# A nanobody against a Bacillota glutaredoxin

The target is a glutaredoxin from Bacillota, a member of a family of small redox proteins.

Target sequence: MNPAEIIIIADGEATACCTEAPDLHTQIRYLAQGLSLAYGDQLTVEFLDLRQAPDHPLVRQVQAEGRRLPLLIFNREVKFEGGIPLLALKTMLERAGIFPRNGGESR

Starting nanobody: QVQLQESGGGLVQPGGSLRLSCAASGSISNVYRIGWYRQPPGKQREWVATINYFGGDKYADSVKGRFAISRDNAKNTVYLQMNDLKPEDTAVYYCNARGLINQSWGQGTQVTVSS

Modelled complex:
């Protein structure tokens, strides 16, 4: 089994603005954890906070290209930027033959 | 371009150990992930272990607790320590490096676990 690679890049310094909802960094971390739980060994999922890893090669590249965050890379291709729509992500995975391992997904 | 050279394969009895090495050269500053894959006889290549940019490691379920991936940044070398080897671990083992545009594969090293 060759797991697909998902790398999610976000800006962890979404400080001080405003909302009572979990901040974007927290939401993206939950997404990364949820993907790992739902898909198991079908995916390798990594979350990069651009503030924690400014020298990471992928962080350098997305900044040099002016890409909008948050951003998702699937198998070395940027598939989402400026937001990660959950339904579109699930559809992309299904089209790649990747399905949740158990019917009892976590919320 | 990244060039990878595996070494350390061989014949070993069940329960034995081997350490594979993957020496990387070339444009390695753009590499963000190195992993080991294996191809058992007559089967598709399968993932074994990955070490990320930060040194974090992940493993396929079939090798957890028996295999350990590690890195020596001074030598640009990644290791796969394989313990408690079983006949089903018999495969050609490939090193893989993922970078910004490309990924690179080594030529493979044969591991045979047989009594």

The site spans a strand surface bearing target residues E5, I7, T44, E46 and L48, a helix running through P57, L58, Q61 and E65, and loops that supply H56, R67 and R76. Numbering is sequential along each chain, rather than by an antibody convention.

All structures here are modeled, and every effect on binding is a prediction rather than a measurement. Each candidate is made from the current lead, initially the starting nanobody, and compared with it.

1. Against the target, Y53R is predicted to make a far worse binder. In CDR2, Y53 lies against target H56 and P57 and hydrogen-bonds to the backbone of D55. With arginine, no reliable complex emerges, perhaps because a flexible, charged chain cannot replace a flat ring against histidine and proline.

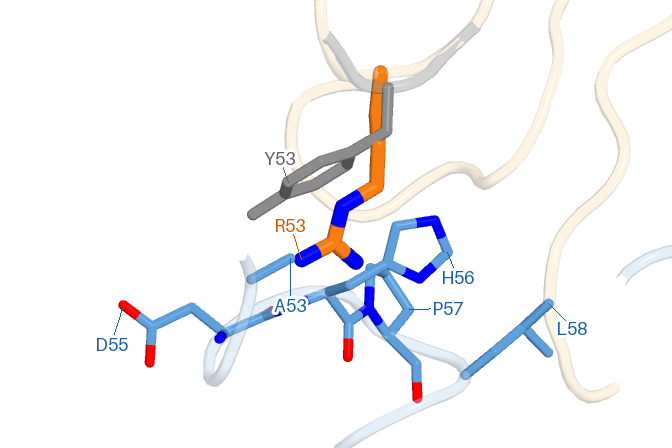
Y53R overlaid on the lead's pose near D55, H56 and P57, with the old side chain gray, the new one orange and target residues blue. Here and below, any dashes link polar atoms that lie close in one sampled model; the description keeps to bonds found in a majority of the models.

2. As for N102S+Q103E, the nanobody is expected to bind better, and this candidate becomes the lead. Both CDR3 positions only graze target R76, before and after, but the backbone of nanobody L100 gains a hydrogen bond to it. Glutamate may complement the arginine's charge, though neither substitution can be credited alone.

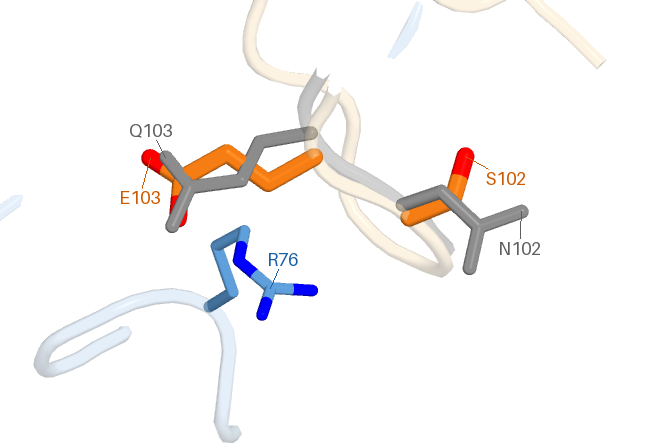
N102S+Q103E beside target R76.

3. The N52Y+K58N candidate looks far worse than the current lead in the predictions. In CDR2, N52 rests against target E46, while K58 hydrogen-bonds to the backbone of target V45. The candidate cannot be placed with confidence; crowding by tyrosine, loss of lysine's reach, or both could be responsible.

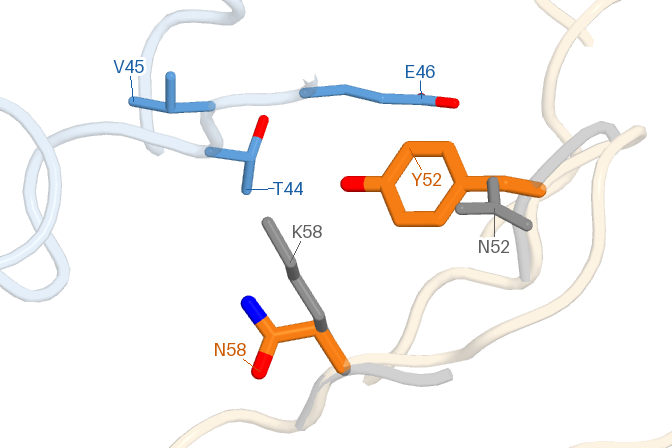
N52Y+K58N overlaid on the lead's pose near target T44, V45 and E46.

4. If N52R were made, binding would probably be severely compromised. Arginine might seem a natural partner for target E46, yet the model finds no dependable arrangement. The space that holds the compact asparagine may be too tight for a long side chain, whatever its charge.

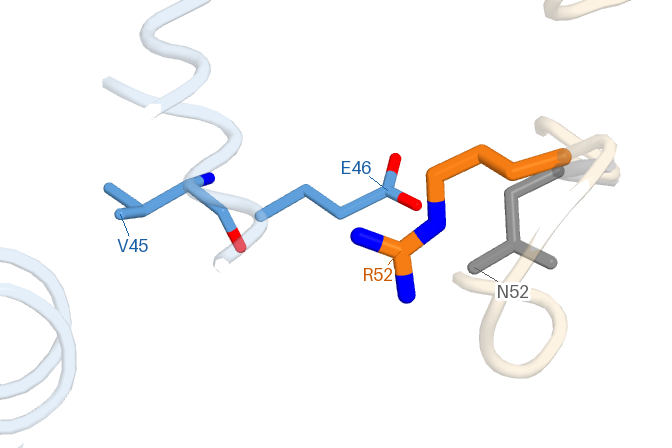
N52R overlaid on the lead's pose near target V45 and E46.

5. The R98E candidate is expected to bind far less avidly than the current lead. R98, in CDR3, forms a salt bridge with target E5 and lies against target R76 despite their like charges. Reversing the charge leaves no convincing pose, suggesting that pairing with E5 matters more than relieving repulsion from R76.

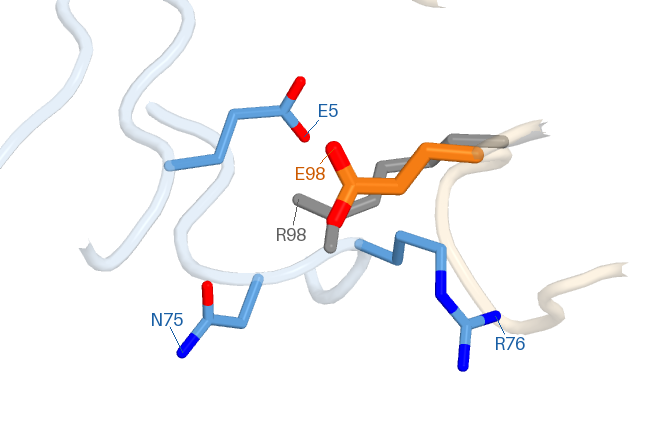
R98E overlaid on the lead's pose near target E5, N75 and R76.

6. Against the target, Y53Q makes for a much poorer binder in the modeling, with no trustworthy pose. Glutamine could in principle hydrogen-bond to the backbone of target D55, but it lacks the aromatic face that covers H56 and P57. Polarity alone appears insufficient.

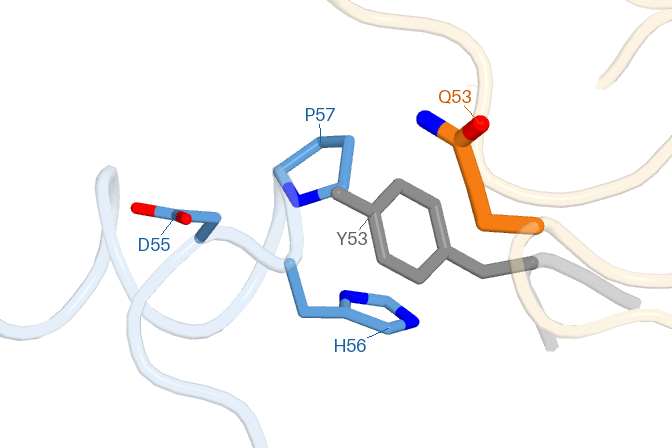
Y53Q overlaid on the lead's pose near target D55, H56 and P57.

7. As for Y53A, predicted binding is again far worse, and the placement is uncertain. Alanine removes both the ring and its hydroxyl while adding no bulk or charge. This argues that tyrosine actively contributes at target H56 and P57, beyond simply fitting there.

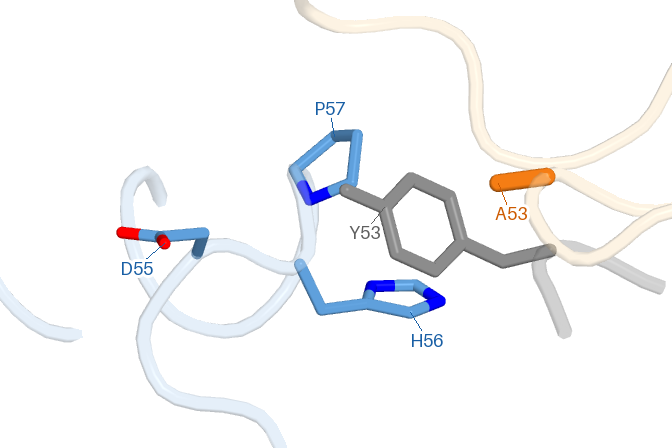
Y53A near target D55, H56 and P57.

8. The F54K candidate is predicted to be a far weaker binder than the current lead. F54, in CDR2, nestles against target L48, A53 and H56, and lysine yields no credible complex. Burying a charge on this largely nonpolar patch is likely to be costly.

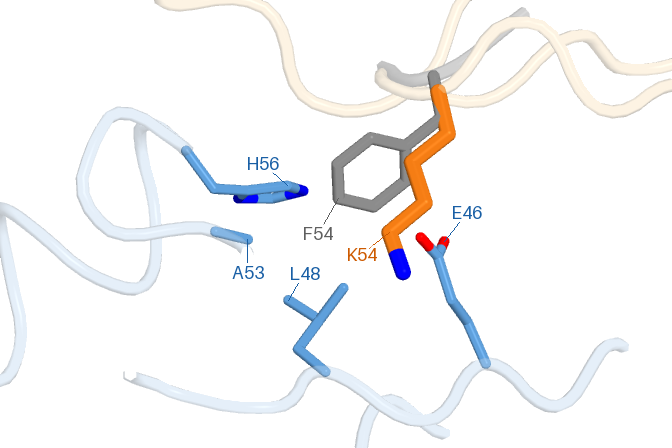
F54K overlaid on the lead's pose near target L48, A53 and H56.

9. If N30D were made, binding would probably be little changed, so the lead stays. Either side chain at this CDR1 position only brushes target P57, consistent with a tolerant rim position. Nanobody L100 loses its packing against target R76, without evident cost.

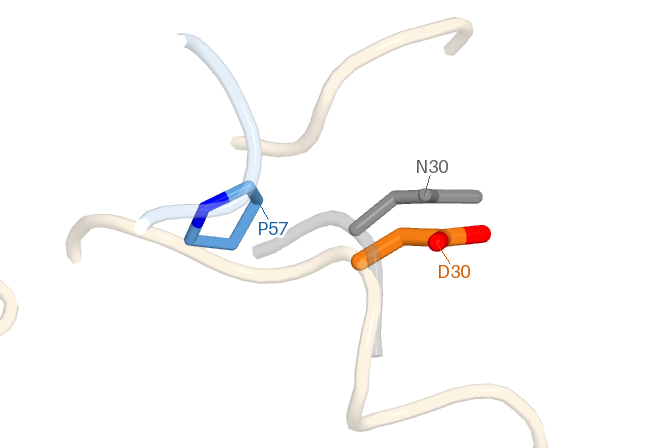
N30D beside target P57.

10. The K58M candidate is predicted to bind less avidly than the current lead. Methionine leans on target T44 but cannot make lysine's hydrogen bond to the V45 backbone. Nanobody F54 also loses contact with target H56, and L100 its backbone hydrogen bond to R76. The new packing apparently does not repay these losses.

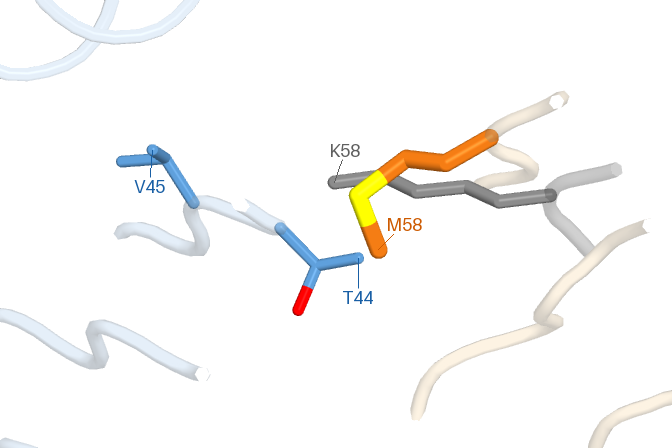
K58M near target T44 and V45.

11. Against the target, N52Y+K58A is computed to make a far worse binder, with no settled pose. Tyrosine again replaces the asparagine beside target E46, and alanine cannot bond to the V45 backbone. Single substitutions at both positions have been unfavorable, so either change could contribute.

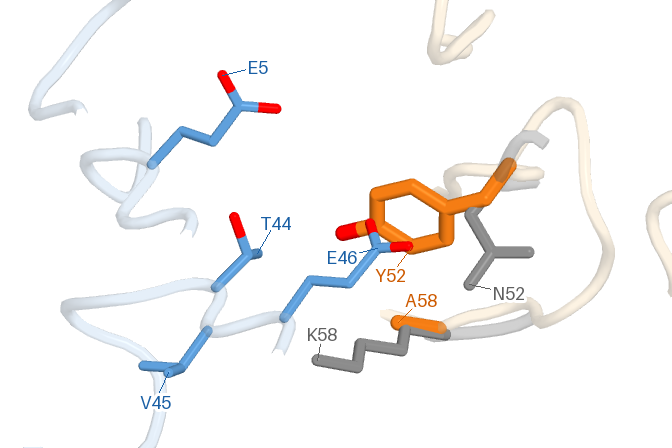
N52Y+K58A overlaid on the lead's pose near target E5, T44, V45 and E46.

12. As for G99M, the nanobody ends up with better predicted binding, making this the new lead. Like glycine, the CDR3 methionine scarcely reaches target R76. Around it, however, L100 gives up its contacts with R76, I101 forms a backbone-to-backbone hydrogen bond with that residue, and E103 forms a salt bridge to it. Nanobody R33 also gains a salt bridge to target E46. The effect seems indirect, perhaps because replacing a flexible glycine reshapes the loop.

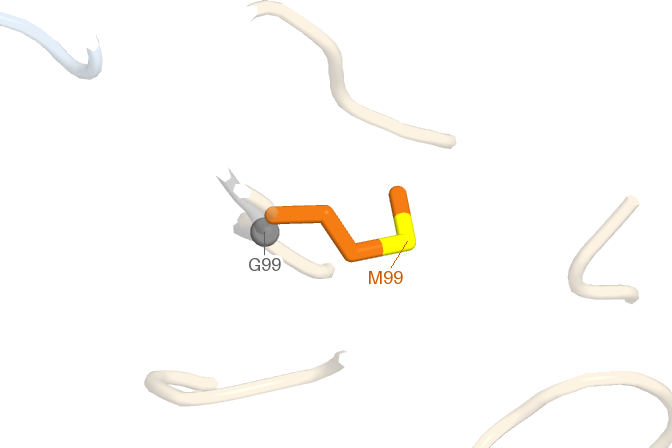
G99M, with no target residue near enough to be drawn.

13. The F54W candidate looks worse than the current lead in the modeling. Tryptophan keeps contact with target A53 but loses L48 and H56, and nanobody N52 no longer packs against target E46. The larger ring system appears to fit less well than phenylalanine, so aromaticity is not enough.

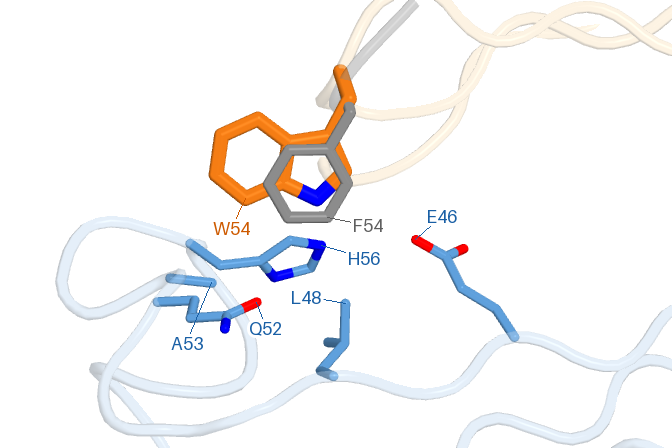
F54W near target E46, L48, A53 and H56.

14. If N52L+K58E were made, binding would probably be badly compromised. In the current lead, N52 hydrogen-bonds to target E46, while K58 only skims T44 and V45. Leucine cannot make that bond, and glutamate adds negative charge near an acidic surface. No reliable pose emerges, and the two effects cannot be separated.

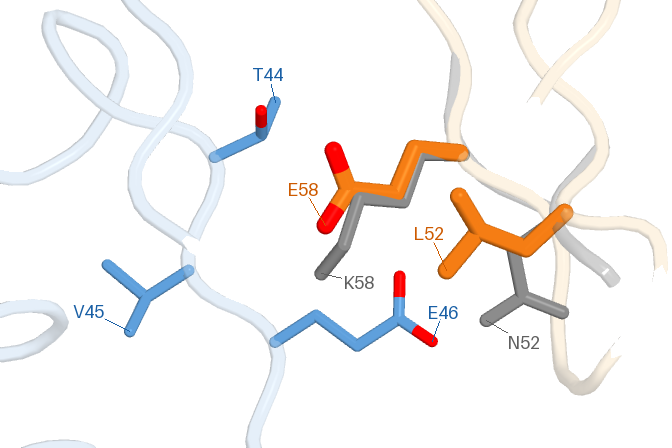
N52L+K58E overlaid on the lead's pose near target T44, V45 and E46.

15. The I101Y candidate is expected to bind far more avidly than the current lead, and replaces it. Isoleucine at this CDR3 position offers only its backbone hydrogen bond to target R76. Tyrosine keeps that bond, packs against target E65 and E77, and hydrogen-bonds to E65 and R67. A ring tipped with a hydroxyl seems well suited to this charged edge of the site.

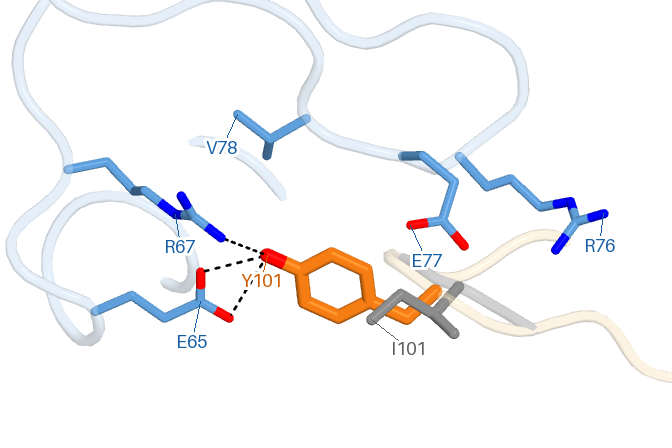
I101Y among target E65, R67, R76 and E77.

16. Against the target, R33Y leaves predicted binding about the same, and is not kept. R33, in CDR1, forms salt bridges with target E5 and E46 and a hydrogen bond to T44. Tyrosine instead packs against E5 and I7 and hydrogen-bonds to E46. Elsewhere, nanobody N30 and N52 gain contacts while Y32 and R98 lose some, and the exchanges appear to balance.

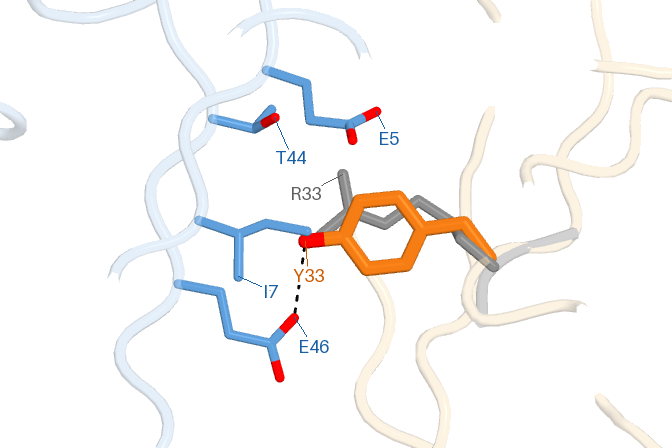
R33Y near target E5, I7, T44 and E46.

17. As for L100N, the nanobody is predicted to bind far worse. L100, in CDR3, sits against target L58, Q61 and I73. Asparagine hydrogen-bonds to Q61 but leaves both hydrophobic partners, and neighboring Y101 loses its hydrogen bonds to target R67 and R76. Leucine probably anchors the loop in a way that a polar contact cannot.

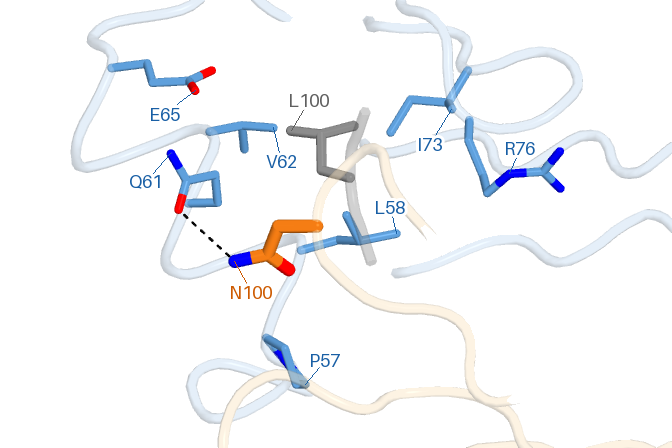
L100N near target L58, Q61, I73 and R76.

18. The Y53R candidate, now made from the current lead, again looks far worse in the predictions and has no dependable pose. In this lead, Y53 packs against target H56 and P57 without the hydrogen bond to D55. The ring's packing therefore seems to be what matters, and the altered CDR3 does not make up for its loss.

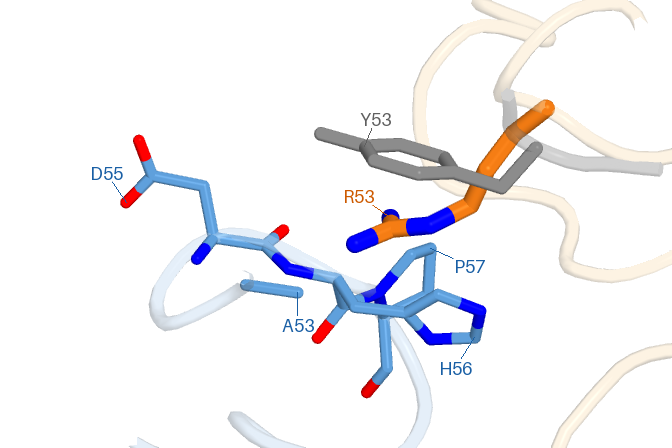
Y53R overlaid on the lead's pose near target D55, H56 and P57.

The best design carries G99M+I101Y+N102S+Q103E, all in CDR3. Its interface is modeled with confidence, and it is predicted to bind far better than the starting nanobody.

Final sequence: QVQLQESGGGLVQPGGSLRLSCAASGSISNVYRIGWYRQPPGKQREWVATINYFGGDKYADSVKGRFAISRDNAKNTVYLQMNDLKPEDTAVYYCNARMLYSESWGQGTQVTVSS

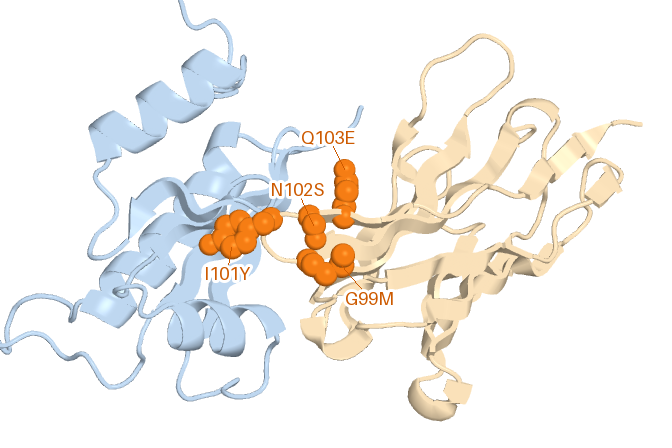
The final complex, with the target pale blue, the nanobody pale orange and side chains that differ from the start as orange spheres.

For this target, the predictions favor well-fitted nonpolar contacts flanked by complementary polar ones. In the nanobody, they favor tyrosine at 53 against target H56 and P57, phenylalanine at 54 against L48, and leucine at 100 against L58 and I73. R98 pairs with target E5, while Y101 reaches E65 and R67 and holds R76 through its backbone. Methionine at 99 seems to help indirectly, and E103 pairs with R76, although it was tested only alongside S102. Position 33 accepts arginine or tyrosine, and position 30 asparagine or aspartate. Y32 lies against target E5, I7 and the start of the helix, but was never varied.

The predictions disfavor removing the ring at 53, a charged or larger residue at 54, a polar one at 100, charge reversal at 98, added bulk at 52 and loss of the lysine at 58.